A proline, the second of a consecutive pair, lay at the center of the modelled antibody site on the target, a bacterial plasmid maintenance system killer protein. With a neighboring isoleucine, the pair formed a nonpolar stretch of loop bordered by charged residues. All structures and outcomes described here were predicted computationally, and none was checked by experiment.

Target sequence: MIKNFACKETEKIFNRRISLKLPRDIQKTARRKLEILEGAEILMDLRIPPNNHLEKLSKDRNGQYSIRINDQWRICFEWRGGDAYNVEIVDYH

Starting antibody Fv: VH: QVQLVQSGAEVKKPGASVKVSCKASGYTSTSAADNWMRQAPGQGLEWMGWILPLSGVPTYADKFQGRVTFTLDTSISTAYMELSRLRSDDTAVYYCARWELEEDGIPVGLDIWGQGTLVTVSS VL: DVVMTQSPLSLPVTLGQPASISCRSSQSLLDSEGENFLHWYLQKPGQSPQLLIYLASNRFSGVPDRFSGSGSGTDFTLKISRVEAEDVGVYYCMQDYDEAVTFGQGTKLEIK

Binder residues are marked HC (heavy chain) or LC (light chain), and numbering is sequential along each chain rather than by an antibody convention. Initially, the HC loops covered target Ile48, Pro49 and Pro50, while the LC shared Pro50 and reached target His53, Glu55 and several basic residues. Each design was made from, and compared with, the best one so far, called the template.

## Design 1: HC position 31

HC Ser31, which hydrogen-bonded to target Asp45 from CDR-H1, was changed to Asp. Predicted affinity fell sharply, and the template was kept. No reliable pose emerged, but replacing a hydroxyl with a carboxylate probably turned a hydrogen bond into repulsion between two acids.

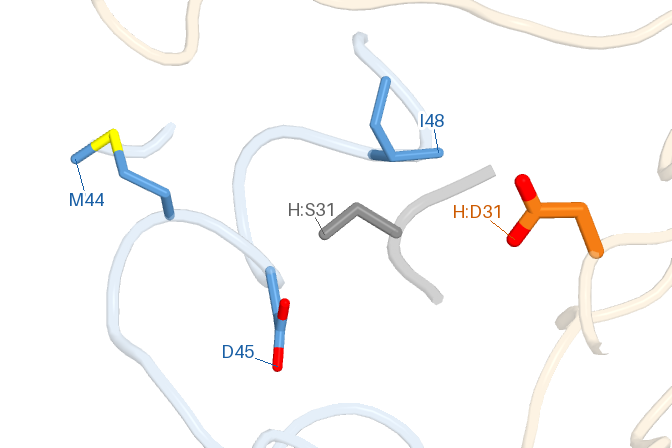
HC Ser31 to Asp, overlaid on the template pose, with the old side chain in gray, the new one in orange and target Met44, Asp45 and Ile48 in blue. The close-ups each come from a single predicted structure, whose polar contacts are dashed; the discussion ignores those that don't recur across predictions.

## Design 2: HC position 99

HC Trp99 to Asp replaced a CDR-H3 ring that lay against target Ile48, Pro49 and Pro50. The design underperformed badly in silico. Its placement was uncertain, though a short, charged side chain would be expected to cover this nonpolar patch poorly.

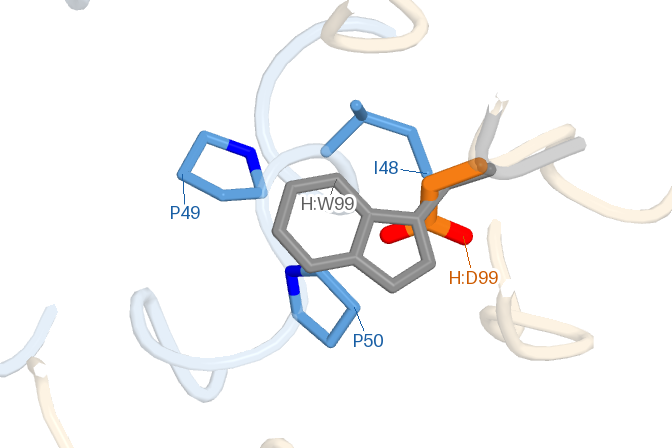
HC Trp99 to Asp, overlaid on the template pose, beside target Ile48, Pro49 and Pro50.

## Design 3: HC position 99

HC Trp99 to Tyr exchanged the ring on target Ile48, Pro49 and Pro50 for another aromatic. This was computed to be strongly unfavorable, with no dependable complex. Aromatic character alone was evidently insufficient, suggesting that the size and shape of the indole mattered.

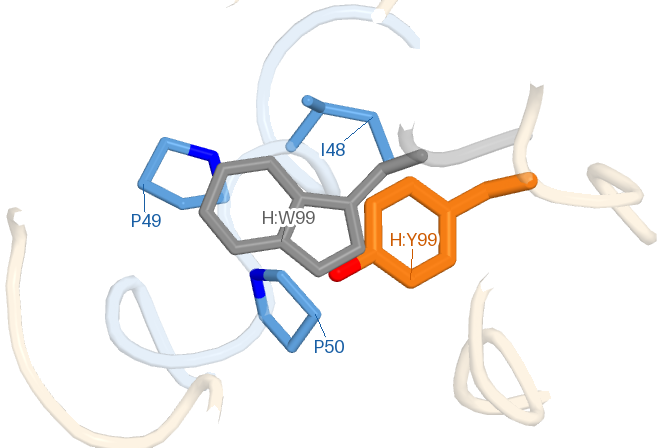
HC Trp99 to Tyr, with target Ile48, Pro49 and Pro50.

## Design 4: HC position 33 and LC position 97

HC Ala33 to Leu was paired with LC Tyr97 to Trp. The alanine grazed target Ile48, while the tyrosine rested on target His53 and Arg68 and made a backbone hydrogen bond to His53. The pair was far inferior by the score and could not be placed reliably. Either larger side chain may have crowded the interface.

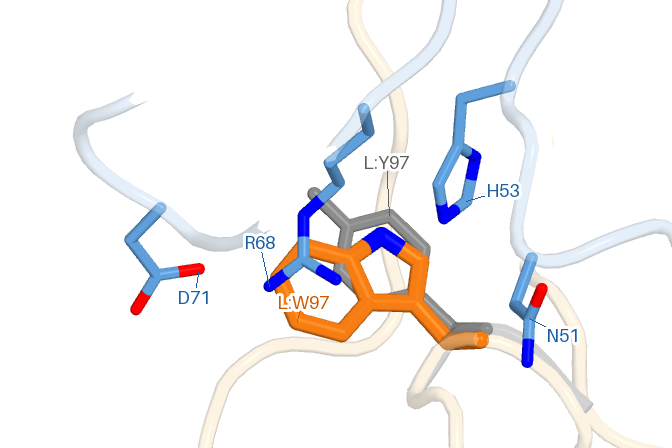
LC Tyr97 to Trp, among target Asn51, His53, Arg68 and Asp71.

## Design 5: HC positions 101 and 107

HC Leu101 to Arg and HC Pro107 to His altered CDR-H3 residues that touched target Ile48 and Pro50, respectively. Predicted affinity fell steeply, leaving the starting antibody as the template. New contacts could not be assigned, but bulkier, polar groups plausibly suited this nonpolar surface poorly.

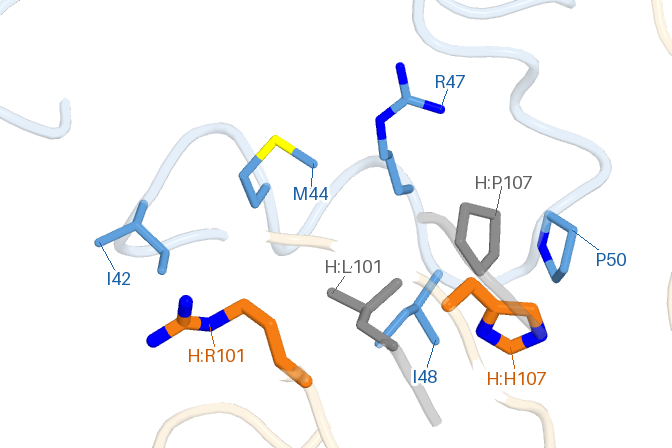
HC Leu101 to Arg and HC Pro107 to His, near target Met44, Arg47, Ile48 and Pro50.

## Design 6: HC position 107

HC Pro107, in contact with target Pro50, was changed to Val. Predicted affinity rose, and this design became the template. The valine kept Pro50 and added target Arg47 and Ile48, while HC Leu101 gained contact with target Met44. A compact, branched hydrocarbon apparently fitted the loop more fully than the proline ring had.

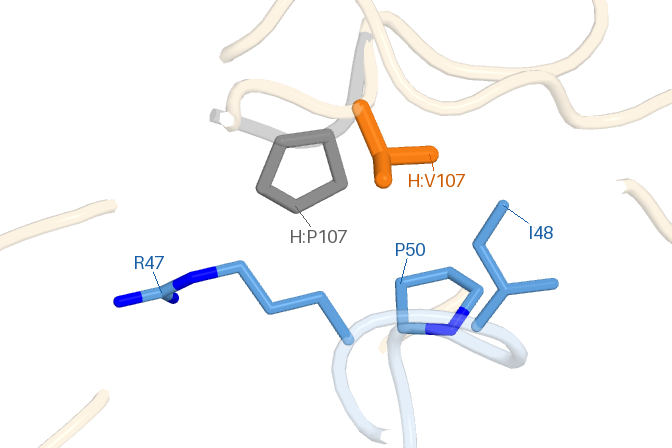
HC Pro107 to Val, with target Arg47, Ile48 and Pro50.

## Design 7: LC position 99

LC Glu99 to Arg reversed the charge of a CDR-L3 residue that formed salt bridges with target Arg32 and Lys33 and a backbone hydrogen bond to target Asn51. The substitution was computed to be highly unfavorable. No trustworthy pose was found, probably because attraction to the basic patch had become repulsion.

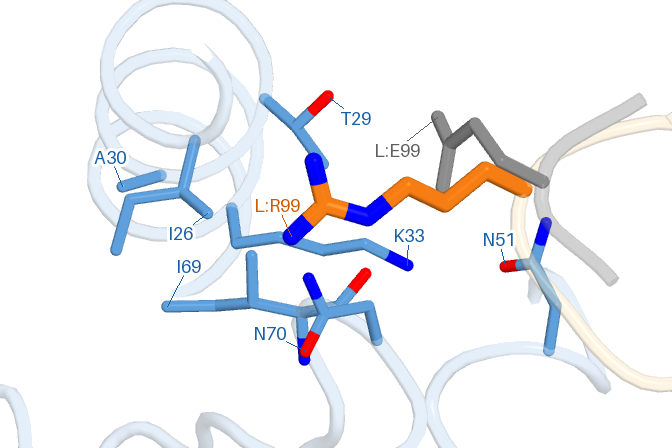
LC Glu99 to Arg, overlaid on the template pose, near target Thr29, Lys33 and Asn51.

## Design 8: HC position 55 and LC position 96

HC Ser55 to Thr accompanied LC Asp96 to Ile. The serine lightly touched target Glu35 and Gly39, and the aspartate lay against target Pro50. In silico, the design greatly underperformed the template, and its binding mode was unresolved. Both new residues branch close to the backbone, and either may have been hard to accommodate.

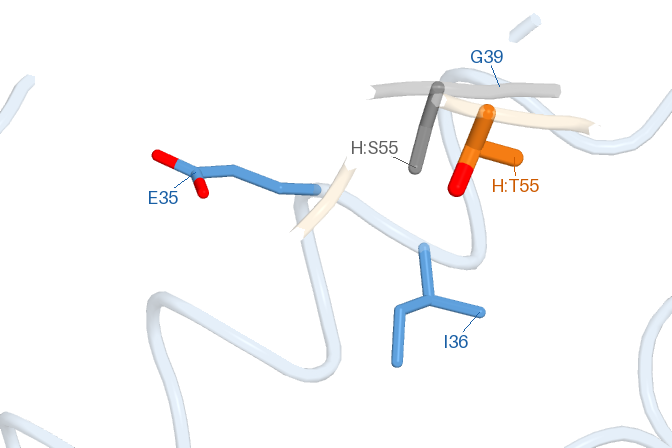
HC Ser55 to Thr, beside target Glu35, Ile36 and Gly39.

## Design 9: HC positions 54 and 58

In CDR-H2, HC Leu54 to Tyr was combined with HC Pro58 to Thr. The leucine contacted target Asp45, and the proline only brushed target Arg32. The result was superior by the score, and both substitutions entered the template. The tyrosine spread across target Gly39, Ala40 and Asp45, whereas the threonine remained marginal. Small target residues can leave room for a flat ring, making the tyrosine a plausible contributor, although neither substitution was tested alone.

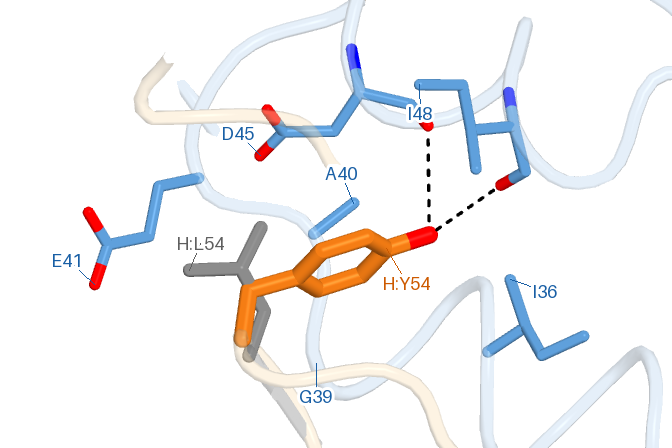
HC Leu54 to Tyr, with target Gly39, Ala40, Asp45 and their neighbors.

## Design 10: HC position 31 and LC position 96

HC Ser31 to Gly and LC Asp96 to Thr changed the partners of target Asp45 and Pro50, respectively. A large fall in predicted affinity followed. The glycine made no stable contact, while the threonine still met Pro50. Elsewhere, HC Trp99 lost target Pro49, LC Asp98 lost its backbone hydrogen bond to target Asn51, and LC Glu33 approached the like-charged target Glu55. Either substitution may have shifted how the antibody sat.

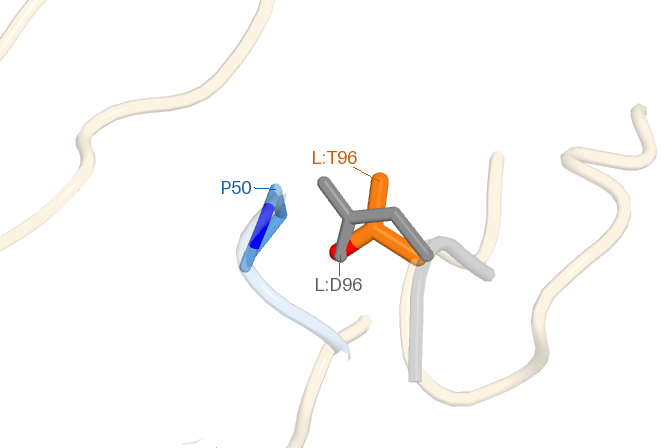
LC Asp96 to Thr, beside target Pro50.

## Design 11: HC positions 31 and 52

HC Ser31, hydrogen-bonded to target Asp45, became Arg, and HC Leu52, nestled against target Ile36, Ile48 and Pro49, became Met. The design was inferior by the score. Despite its complementary charge, the arginine formed no salt bridge with Asp45 and merely skimmed Ile48. The methionine kept the leucine's partners, but other contacts lapsed, including HC Tyr54 with target Gly39 and HC Val107 with Ile48. The longer side chains may have disturbed the surrounding fit.

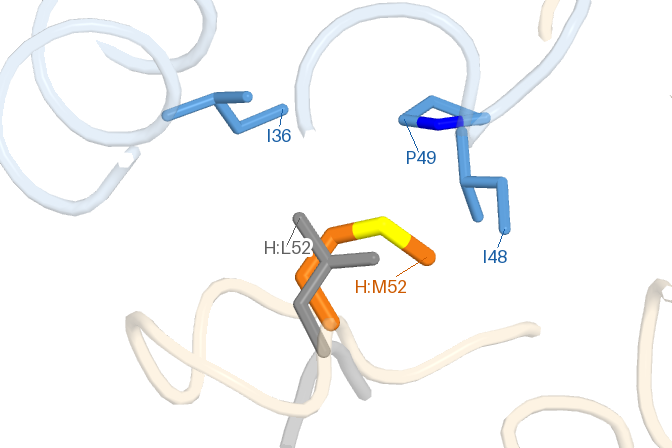
HC Leu52 to Met, with target Ile36, Ile48 and Pro49.

## Design 12: HC position 107 and LC position 32

HC Val107 to Ala was made alongside LC Ser32 to Tyr. The valine covered target Arg47, Ile48 and Pro50, and the serine scarcely reached target Glu55. The combination was computed to be unfavorable. The tyrosine lay against Glu55 and hydrogen-bonded to the backbone of target Leu54, but the alanine retained only faint contacts. Lost packing at the center probably outweighed the additions at the edge.

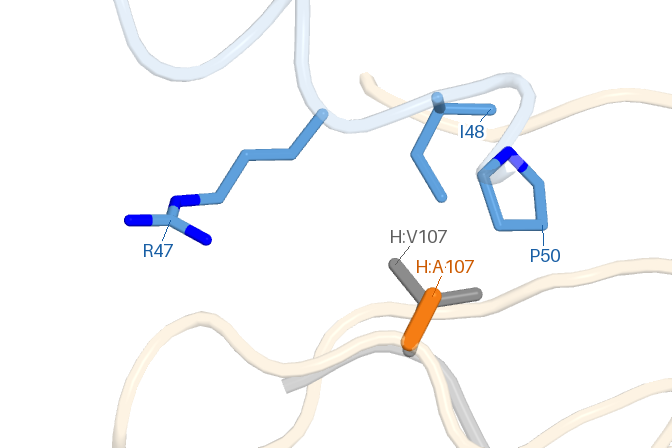
HC Val107 to Ala, with target Arg47, Ile48 and Pro50.

## Design 13: LC position 31

LC Asp31, a CDR-L1 residue in glancing contact with target His53, was changed to Gln. Predicted affinity was essentially unchanged, and the template stood. The glutamine settled against His53, and LC Tyr97 gained contact with target Asp71, but this extra packing seemingly offered little net benefit.

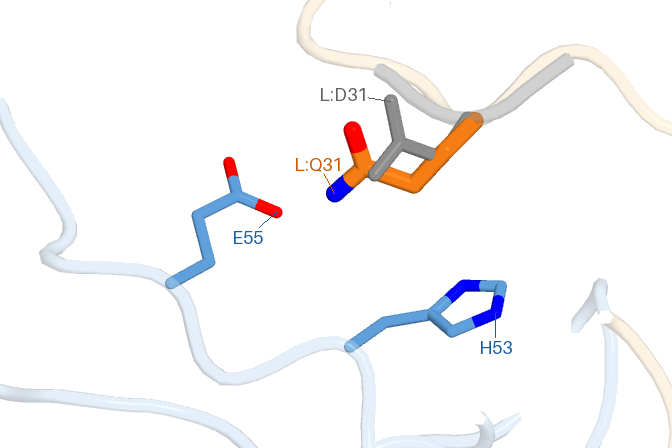
LC Asp31 to Gln, near target His53 and Glu55.

## Design 14: HC position 32

HC Ala32 to Ile enlarged a residue that just reached target Ile48. The design was about level with the template by the score and was not adopted. The isoleucine had no persistent target contact. HC Ser31 lost its hydrogen bond to target Asp45, and HC Val57 and Thr59 left target Arg32. In possible compensation, HC Thr58 gained a backbone hydrogen bond to Arg32, and HC Tyr54 reached target Ile36.

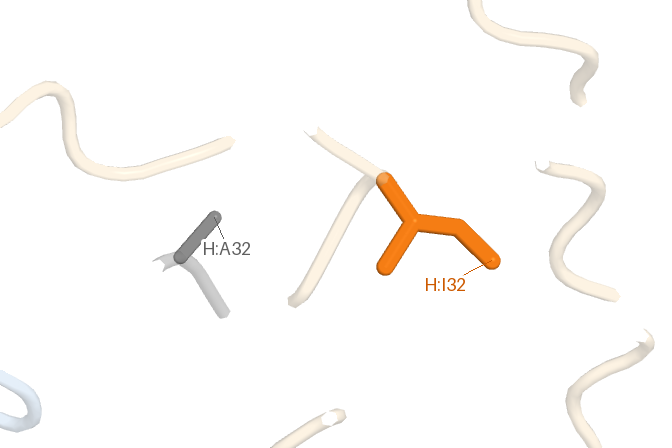
HC Ala32 to Ile, with the old binder overlaid on the new pose and no target residue near enough to draw.

## Design 15: HC position 53 and LC position 33

HC Pro53 to Ile was paired with LC Glu33 to Gln. The proline had no consistent target partner, and the glutamate grazed target Leu54 and Glu55. This design outperformed the template in silico and replaced it. The glutamine hydrogen-bonded to the Leu54 backbone and rested on Glu55, while LC Asp31 gained a hydrogen bond to target His53. A neutral amide plausibly relieved repulsion and supplied a hydrogen-bond donor. The isoleucine stayed off the target but may have acted indirectly, since nearby HC Ser55 now lay against target Gly39.

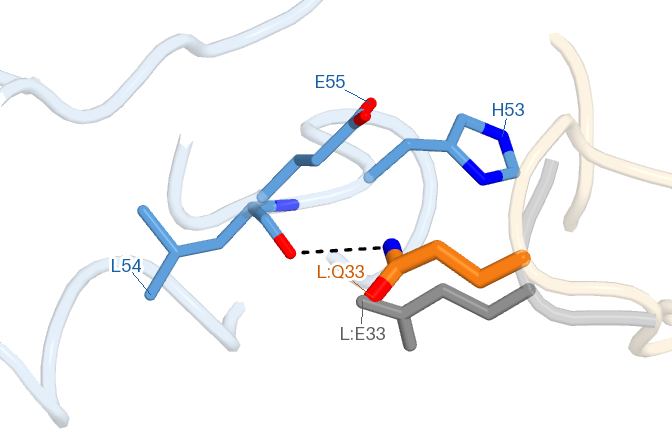
LC Glu33 to Gln, with target His53, Leu54 and Glu55.

## Design 16: HC positions 33 and 50

HC Ala33, at the fringe of target Ile48, became Phe, and HC Trp50, which lay on target Pro49, became Leu. Predicted affinity fell by a wide margin. The phenylalanine reached Ile48 and Pro49, but the leucine made no lasting contact. HC Leu52 also lost target Ile36 and Ile48, and HC Ser31 lost its hydrogen bond. Moving aromatic bulk between these positions apparently disrupted the packing around them.

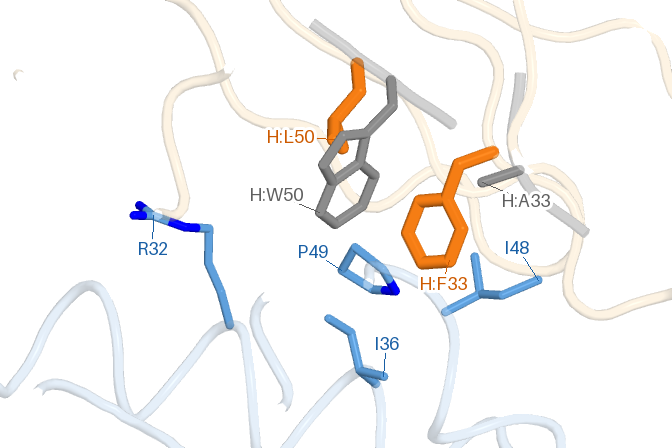
HC Ala33 to Phe and HC Trp50 to Leu, near target Arg32, Ile36, Ile48 and Pro49.

## What the predictions favored

Design 15 was the best overall, far superior to the starting antibody by the score and with a confidently modelled interface. It carried HC Pro53 to Ile, HC Leu54 to Tyr, HC Pro58 to Thr, HC Pro107 to Val and LC Glu33 to Gln.

Final sequence: VH: QVQLVQSGAEVKKPGASVKVSCKASGYTSTSAADNWMRQAPGQGLEWMGWILIYSGVTTYADKFQGRVTFTLDTSISTAYMELSRLRSDDTAVYYCARWELEEDGIVVGLDIWGQGTLVTVSS VL: DVVMTQSPLSLPVTLGQPASISCRSSQSLLDSQGENFLHWYLQKPGQSPQLLIYLASNRFSGVPDRFSGSGSGTDFTLKISRVEAEDVGVYYCMQDYDEAVTFGQGTKLEIK

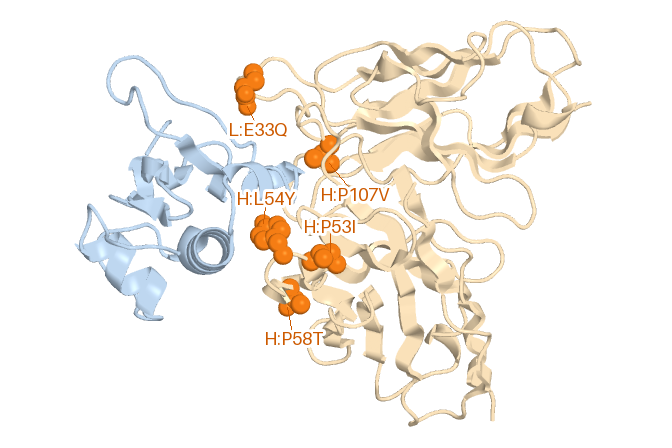
The final complex, with the target in pale blue, the binder in pale orange and side chains that differ from the start as orange spheres.

The predictions favored a close nonpolar cover for target Ile48, Pro49 and Pro50, built from tryptophans at HC 50 and 99, leucine at HC 52 and valine at HC 107, with HC Leu101 alongside on target Met44 and Arg47. Of these, HC Trp99 and Val107 had the support of single substitutions. A tyrosine at HC 54 extended the cover over target Gly39 and Ala40 and, in the final model, hydrogen-bonded to the target backbone.

Around that center, the models preferred matched polar groups: a small hydroxyl at HC 31 facing target Asp45, a neutral amide at LC 33 beside target Glu55, and an acid at LC 99 among target Arg32, Lys33 and Arg68. The rings of LC Phe37 and Tyr97 engaged target His53.

The predictions argued against placing like charges together or shrinking the central side chains. With less certainty, because the substitutions came in pairs, they also disfavored enlarging HC Ala33, replacing LC Asp96 with a branched residue, and putting bulky polar groups at HC 101 and 107.